# Changing an antibody Fv against an HNH nuclease domain

An arginine on a strand of the target stands out in this site, with an asparagine, a serine and an aspartate of the antibody's light chain gathered around it. The target is an HNH nuclease domain-containing protein from Pseudomonadota, and the sequence may cover just one domain. Nothing here is measured in a lab: the structures are predicted, and a computed interface score decides each outcome.

Target sequence: MTGRKLQDRRLRVWSADPHCAHCGALTAYPEGFELDHKVSLHDGGADTDENSQVLCVSRDAHGRKVGCHDAKTRQDMGYRSRT

Starting Fv: VH: EVQLVESGGGLVQPGGSLRLSCAASGFTLSDYAIHWVRQAPGKGLEWVAAIIAVKGTTYYADSVKGRFTISADTSKNTAYLQMNSLRAEDTAVYYCSRFSYGTGLGVWGQGTLVTVSS VL: DIQMTQSPSSLSASVGDRVTITCRASQDIYNYLAWYQQKPGKAPKLLIYSADTLQSGVPSRFSGSRSGTDFTLTISSLQPEDFATYYCQQYFSYLLTFGQGTKVEIK

Co-folded model of the target and the binder:
């Protein structure tokens, strides 16, 4: 997906529902979220708007990325070793 | 002022039911997740259930699955915990709390006591 | 489930003492750990989130730190209002879990 097509999808998905899919927090455009696949591409999910959702992103007092996007990303990397 | 107020606790017999309410003020319930946490007399904190009101997504502890149902009415800015098939081990103070990944459980209500006794 | 092992379960201390409470996670939870204070008959109160960040209004004598899966709450100089029970809690998973608690008592 190109940068412009990605930015268009970001606006469409956020505009349809700006709340974080995991914690419900209202997110700010453009910096308060990242797009996430409901079903990962690795697990056979489609690269579509319908398989996209908003996950919150912010930074703590030390500049570390925090929020549901960070937590899910780390969980997905560890998922295959846990079950 | 951001506030959560629980209500609906009381004395109930084993096998009975109660519905707890968690009324939110000073913020919009649908912008957050609401969690229920309970504390048995003299014991520690135990997480019970969560709801993301805007999505309708729910999560439950294994100890309450199939017996408890968490819900929300965004028009009343209130979350609910329907407790069915109550057992003596469900006796506890029940707290509701507002969650975010930015802060964890940052806002708590005062708690409501549920006593399950014959 | 992610288990949180908190120690000690209780301790006795005097006003002015430095108090340290530890918590260990059963797996990596990164910085998704909070500390709560609870006084008898009251709701828990958030002290620290993201392992080391003080919640607004919490006195600077409270601090948190992380080393791998080991987390520490420190009270640099214990005050009379600090006698309470303290809980750690992970929020890396949506299945939240708490440590067993540490009761800090007057010596």
């Amino acid at each position: 997906m190109t940068g412009r097509k990605l930015q268009d999808r970001r606006l469409r998905v956020w505009s349809a529902d700006p709340h974080c899919a995991h914690c419900g927090a209202l997110t700010a455009y453009p910096e308060g979220f990242e797009l996430d696949h409901k079903v990962s591409l690795h697990d056979g999910g489609a690269d579509t708007d319908e398989n996209s959702q908003v996950l919150c992103v912010s930074r703590d007092a030390h500049g570390r990325k925090v929020g549901c996007h960070d937590a899910k990303t780390r969980q997905d990397m560890g998922y295959r070793s846990r079950t | 002022e951001v506030q959560l107020v629980e209500s609906g606790g009381g004395l109930v017999q084993p096998g009975g039911s109660l519905r707890l309410s968690c009324a939110a003020s000073g913020f919009t319930l649908s912008d957050y997740a609401i969690h229920w946490v309970r504390q048995a007399p003299g014991k520690g904190l135990e997480w019970v259930a969560a709801i993301i009101a805007v999505k309708g997504t729910t999560y439950y502890a294994d100890s309450v699955k199939g017996r408890f149902t968490i819900s929300a009415d965004t028009s009343k800015n209130t979350a609910y915990l329907q407790m069915n098939s109550l057992r003596a081990e469900d006796t506890a103070v029940y707290y509701c709390s507002r969650f975010s990944y930015g802060t964890g459980l940052g806002v708590w209500g005062q708690g409501t006591l549920v006593t399950v006794s014959s | 489930d992610i288990q949180m092992t908190q120690s000690p379960s209780s301790l006795s201390a005097s006003v002015g003492d430095r108090v340290t409470i530890t918590c260990r996670a059963s797996q990596d939870i990164y910085n998704y750990l909070a500390w709560y204070q609870q006084k008898p008959g009251k709701a828990p109160k958030l002290l620290i989130y993201s392992a080391d960040t003080l919640q607004s209004g919490v006195p600077s004598r409270f601090s948190g730190s992380r080393s791998g899966t080991d987390f520490t709450l420190t009270i640099s100089s214990l005050q009379p209002e600090d006698f309470a029970t303290y809980y750690c809690q992970q929020y890396f998973s949506y299945l939240l879990t708490f440590g067993q608690g540490t009761k800090v008592e007057i010596k």

Binder residues carry H: for the heavy chain or L: for the light, with sequential numbering along each chain. Target residues have no prefix, so H19 is a target histidine. Each mutant is made from and compared with the template, the best design so far.

At the start, the heavy chain covers the target loop from D17 to L26 and rests CDR-H3 against G67, C68 and A71. The light chain meets H62, the arginine R64, and the helix bearing D70, A71, R74 and Q75.

## H:Y32->F + L:D52->S

H:Y32 in CDR-H1 only grazes C23, G24 and A25. L:D52 in CDR-L2 forms a hydrogen bond with H62 and a salt bridge with R64.

The mutant is inferior by the score and has no reliable pose. Losing the charge beside R64 seems a likelier cause than losing a peripheral hydroxyl, but this pair cannot separate the two.

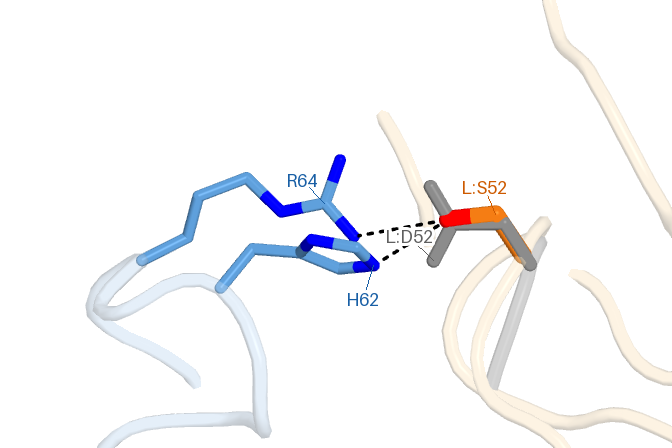
L:D52->S beside H62 and R64, with the old side chain gray, the new one orange and target residues blue. Only one of the repeated predictions is pictured each time, with dashes for its possible hydrogen bonds; the text goes by what most predictions agree on, which may be fewer bonds.

## H:V54->P + L:D52->S

The same serine now comes with a proline in CDR-H2, where H:V54 rests against H19.

By the score, this pair is far inferior to the template. Its placement is uncertain, so new contacts cannot be read. Proline restricts the backbone and may distort CDR-H2, adding to any cost of removing the aspartate.

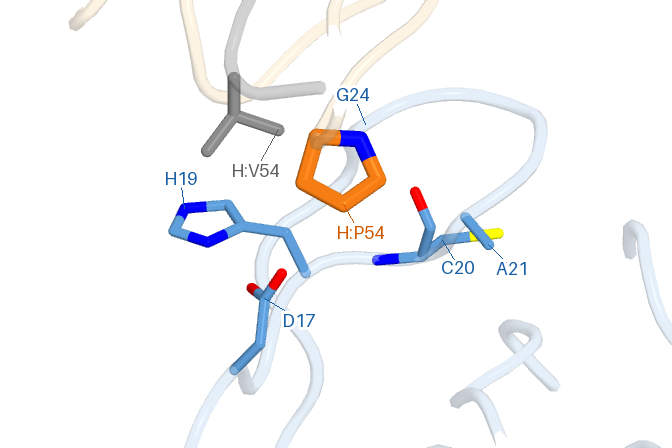
H:V54->P laid onto the template's pose, with D17, H19, C20, A21 and G24.

## L:S50->R

L:S50, a small residue in CDR-L2, has a backbone hydrogen bond with R64.

Arginine proves far inferior by the score, and the prediction settles on no trustworthy arrangement. A long, positive side chain probably crowds or repels a stretch of the target that already carries R64 and K65.

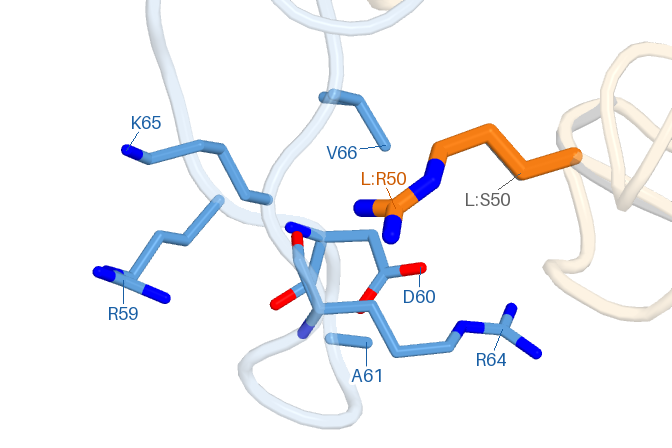
L:S50->R overlaid on the template's pose, among R59, D60, A61, R64, K65 and V66.

## H:D31->G

H:D31 in CDR-H1 hydrogen-bonds to H19, and glycine removes its side chain altogether.

The score is about level, so the template stays. H:G31 lightly brushes G24, A25 and L26, while H:K55 gains contact with H19 and L:Y32 with V66. The aspartate's hydrogen bond appears either to be worth little or to be offset by this packing.

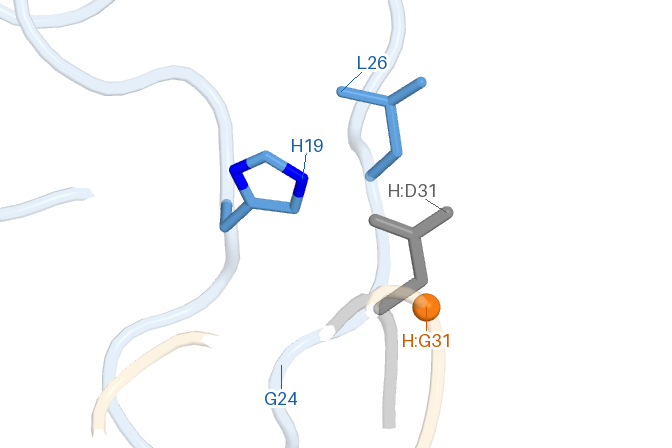
H:D31->G with H19, G24 and L26.

## L:Y32->K + L:F92->L

L:Y32 in CDR-L1 hydrogen-bonds to D70 and the G67 backbone and leans on A71. L:F92 in CDR-L3 lies across A71, R74 and Q75, with a backbone hydrogen bond to Q75.

Replacing both rings gives a mutant far inferior by the score, without a dependable pose. The helix probably loses much of its cover, and any attraction between lysine and D70 seems not to compensate. Neither change can be blamed alone from this result.

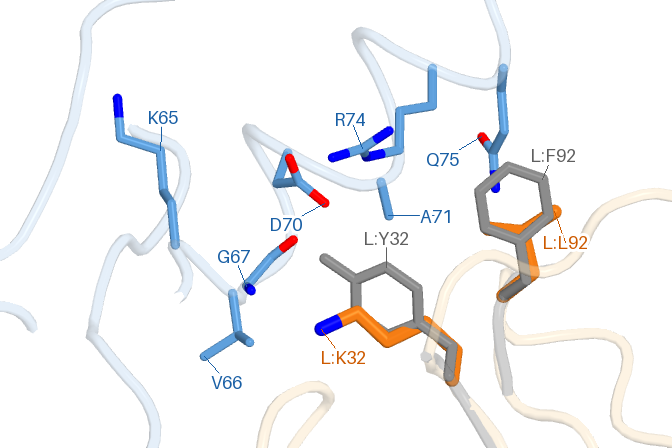
L:Y32->K + L:F92->L laid onto the template's pose, with K65, V66, G67, D70, A71, R74 and Q75.

## L:F92->Q

Here only the phenyl ring over A71, R74 and Q75 is exchanged, for a flexible amide.

The score rates the mutant far inferior, and its contacts are too uncertain to describe. Polar glutamine is likely a poor match for the methyl group of A71 and the aliphatic stems of R74 and Q75.

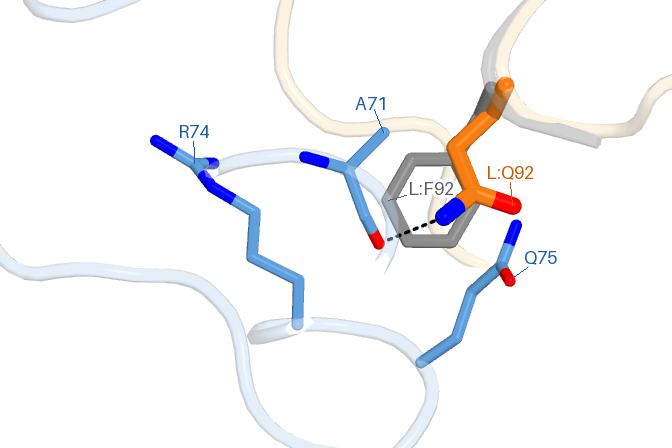
L:F92->Q next to A71, R74 and Q75.

## L:Y32->I

Isoleucine replaces the tyrosine that bonds to G67 and D70 and touches A71.

This change is far inferior by the score. No convincing pose emerges, but isoleucine is shorter and has no side-chain group for hydrogen bonding. Hydrophobicity alone seems insufficient where tyrosine supplies a ring with a polar tip.

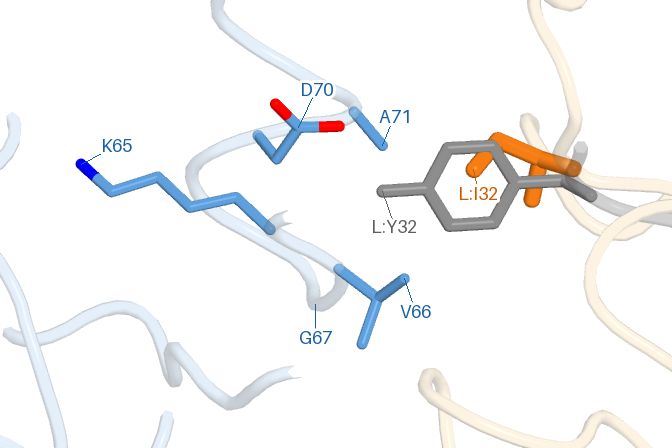
L:Y32->I with K65, V66, G67, D70 and A71.

## L:S50->Q + L:F92->L

Glutamine takes the place of the serine bonded to R64, and leucine that of the ring covering A71, R74 and Q75.

Mutant and template are roughly tied by the score, and neither change is kept. L:Q50 retains the backbone bond to R64 and adds packing against V66. L:L92 holds on to A71 and Q75, including the backbone bond, but gives up R74.

Leucine apparently preserves enough nonpolar surface, although glutamine could be masking a loss. This points toward L:Y32->K as the main liability in the earlier pair. It also suggests that arginine's problem at L:S50 is its charge or greater bulk, since a fairly long neutral residue fits here.

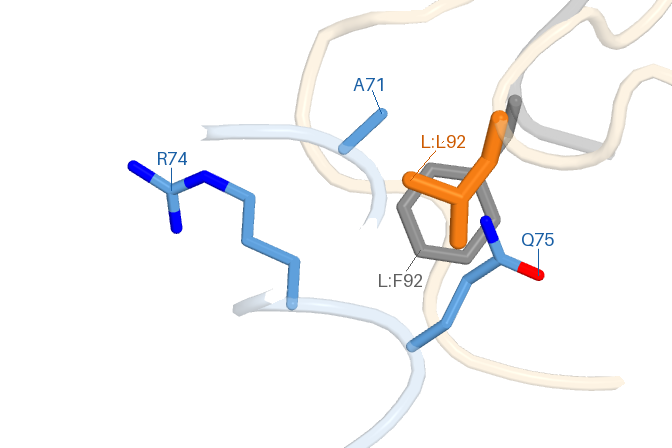
L:F92->L beside A71, R74 and Q75.

## L:F92->Y

This change adds a hydroxyl to the ring that lies on A71, R74 and Q75.

Tyrosine is inferior by the score, though less so than glutamine. With no reliable pose, the cause is a guess: the hydroxyl may lack room or be buried without a partner. The variants at this position together suggest a preference for a fully nonpolar side chain.

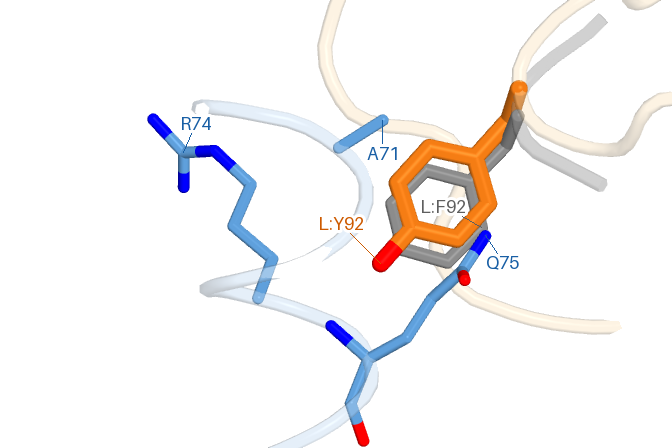
L:F92->Y with the helix residues A71, R74 and Q75.

## H:S100->A + L:S93->N

H:S100 in CDR-H3 has no persistent contact with the target, and L:S93 in CDR-L3 just skims Q75.

The score hardly moves, leaving the template in place. H:A100 remains out of steady contact and L:N93 still skims Q75. Elsewhere, H:D31 gains a backbone-to-backbone hydrogen bond with L26, and L:Y94 settles against H22 and C23. Extra contacts in a model do not necessarily raise its score.

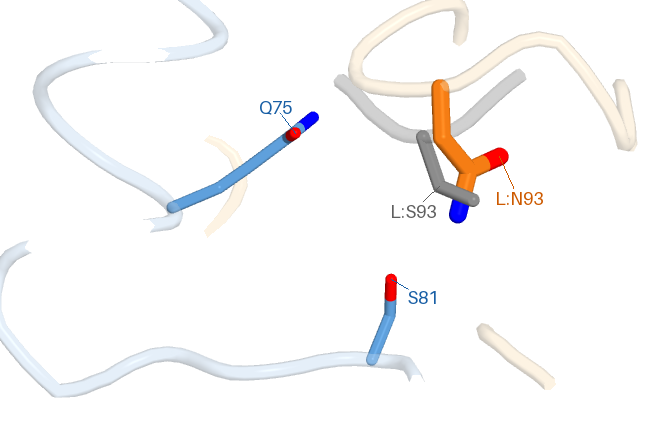
L:S93->N with Q75 and S81.

## H:K55->R

H:K55 in CDR-H2 forms a salt bridge with D17, and arginine conserves its charge.

By the score the two are comparable, so lysine stays. H:R55 keeps the bridge, hydrogen-bonds to the backbones of H19 and C20, and touches A21. The backbone bond between H:D31 and L26 appears again. The shared positive charge may matter more than arginine's additional bonds, which must compete with water.

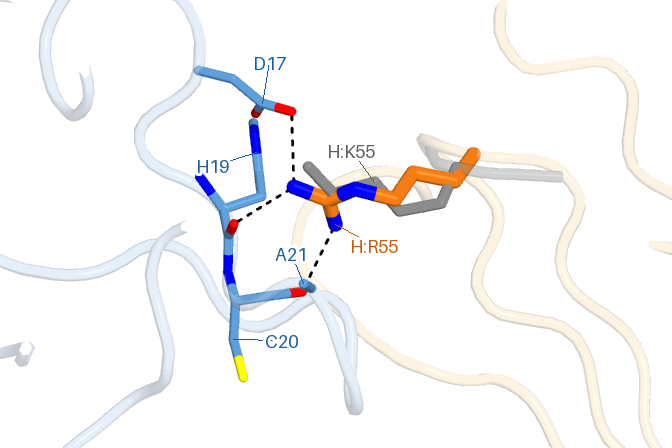
H:K55->R among D17, H19, C20 and A21.

## H:D31->L

The aspartate that hydrogen-bonds to H19 becomes a branched hydrocarbon.

Leucine comes out inferior by the score, and the complex cannot be placed with confidence. Because glycine gives up the same bond at no evident cost, the likelier trouble is nonpolar bulk beside this target loop.

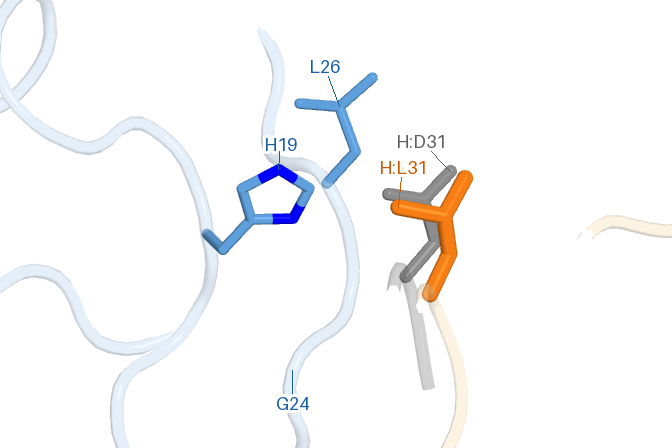
H:D31->L near H19, G24 and L26.

## H:A33->K

H:A33 in CDR-H1 meets C23 through a hydrogen bond between their backbones.

This mutant is superior by the score and becomes the template. H:K33 keeps that bond and also packs against C23. H:K55 now touches H19 and bonds to its backbone, and L:Y32 reaches V66.

Lysine's methylene chain plausibly offers C23 a surface that alanine is too short to provide. It makes no salt bridge with the target, so packing is a better-supported explanation than charge.

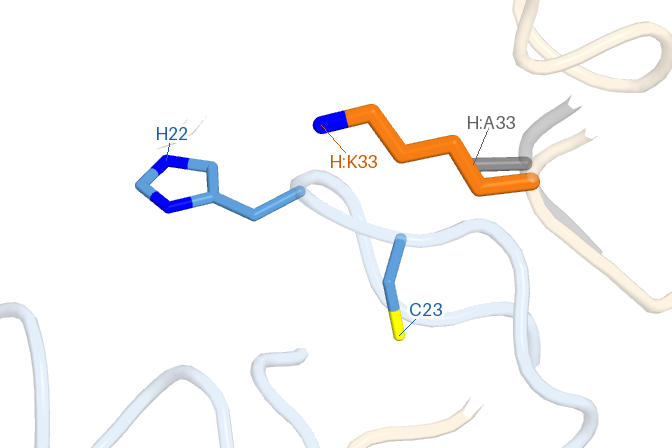
H:A33->K beside H22 and C23.

## L:T53->I

In the template carrying H:K33, L:T53 of CDR-L2 makes only glancing contact with A61, H62 and R64.

The score finds isoleucine superior, and the change is carried forward. L:I53 fits against D60, A61 and H62. It keeps threonine's branched shape while being larger and nonpolar, which probably lets it fill a loose edge of the interface next to L:D52.

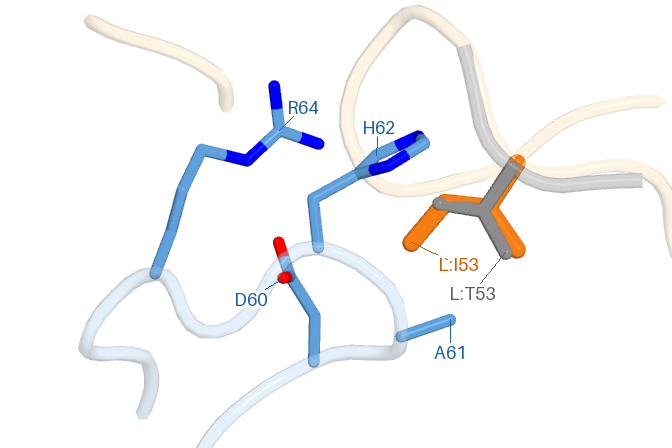
L:T53->I with D60, A61, H62 and R64.

## H:D31->G + H:Y101->R

In the current template, H:D31 merely brushes H19 and the stretch from C23 to L26. H:Y101 in CDR-H3 rests on G67, C68 and A71.

Together the changes are superior by the score, and both enter the template. H:G31 forms a backbone-to-backbone hydrogen bond with A25, H:R101 covers the same residues as the tyrosine, and L:Y32 loses its contact with V66.

Glycine may let the backbones approach more closely, while arginine's stem and flat end may substitute for the ring. Glycine alone is neutral on the starting design, but neither change is isolated on this template, so the credit belongs to the pair.

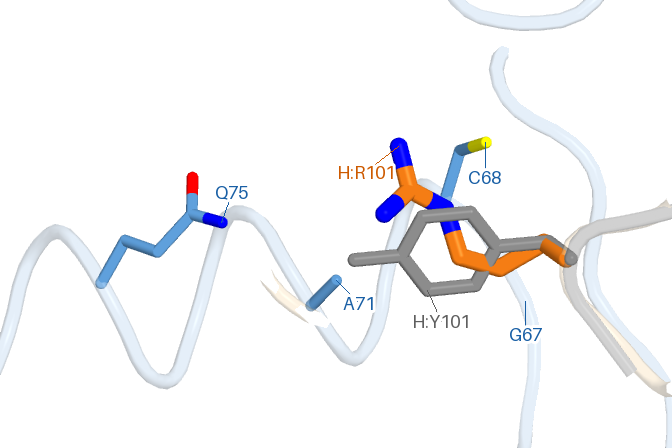
H:Y101->R with G67, C68, A71 and Q75.

## L:D52->S

The aspartate that bonds to H62 and pairs with R64 is now changed by itself.

The result is far inferior by the score, and aspartate is retained. L:S52 has no lasting contact with the target, and across the interface H:I52 loses its packing against C23. Serine presumably lacks the reach and charge needed here. This supports the suspicion that it contributes to the losses in both earlier mutants containing it.

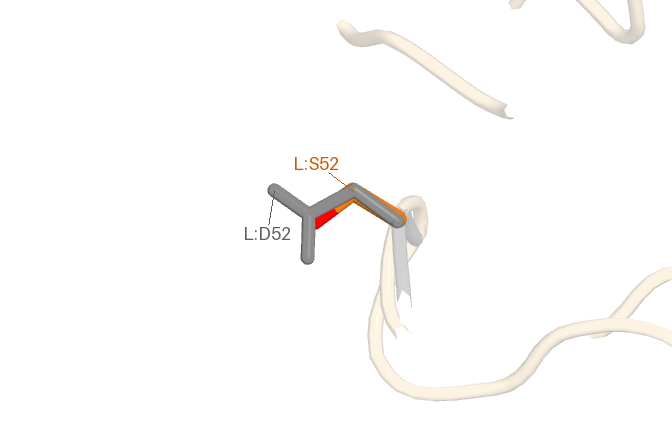
L:D52->S with the template laid onto the mutant's pose and no target residue near enough to draw.

## H:Y32->I

H:Y32 in CDR-H1 has only faint contact with C23 and G24.

Isoleucine scores on a par with the template and is not adopted. It touches the same residues just as lightly. H:K33 gains a hydrogen bond to the H22 backbone while H:G31 loses its bond with A25, possibly an even trade. The ring at this position appears dispensable.

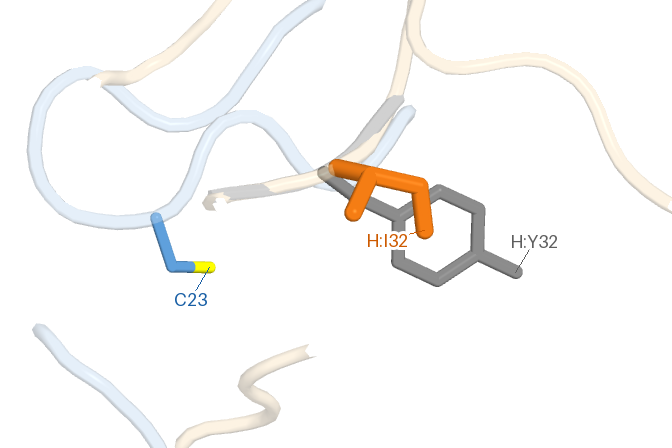
H:Y32->I beside C23.

## H:D31->G + H:A33->K + H:Y101->R + L:T53->I

The best design overall carries these four changes. It is far superior to the starting Fv by the score, and its interface is predicted with confidence.

Final Fv: VH: EVQLVESGGGLVQPGGSLRLSCAASGFTLSGYKIHWVRQAPGKGLEWVAAIIAVKGTTYYADSVKGRFTISADTSKNTAYLQMNSLRAEDTAVYYCSRFSRGTGLGVWGQGTLVTVSS VL: DIQMTQSPSSLSASVGDRVTITCRASQDIYNYLAWYQQKPGKAPKLLIYSADILQSGVPSRFSGSRSGTDFTLTISSLQPEDFATYYCQQYFSYLLTFGQGTKVEIK

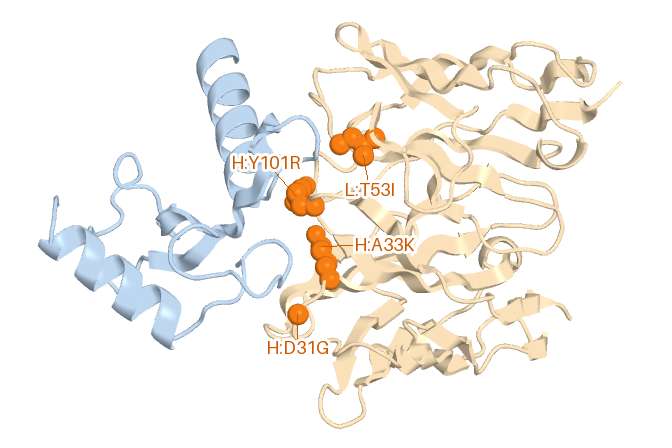
The whole final complex, with the target pale blue, the binder pale orange and side chains that differ from the start as orange spheres.

## What this target wants from a binder

The predictions favor an interface anchored by the light chain. L:D52 supplies a carboxylate for H62 and R64, and L:Y32 a hydroxyl-bearing ring for G67, D70 and A71. L:F92 lays a nonpolar surface on the helix, with leucine tolerated when accompanied by L:Q50. A branched hydrophobe, L:I53, extends the packing over D60, A61 and H62.

On the heavy chain, they favor a close fit to the loop around C23. The long H:K33 packs there along with H:I52 and H:F99, H:V54 touches H19, and either lysine or arginine serves at H:K55 opposite D17. H:G31 and H:R101 are favored as a pair. H:Y32, H:S100 and L:S93 have little contact and accept the replacements tried.

The predictions argue against removing the acid at L:D52, trading L:Y32 for a nonaromatic residue, adding polarity at L:F92, or placing arginine at L:S50 or leucine at heavy position 31. Proline at H:V54 is suspect, though never tested alone. The most promising route to stronger predicted binding is to preserve the light-chain anchors and add packing where small side chains leave the fit loose.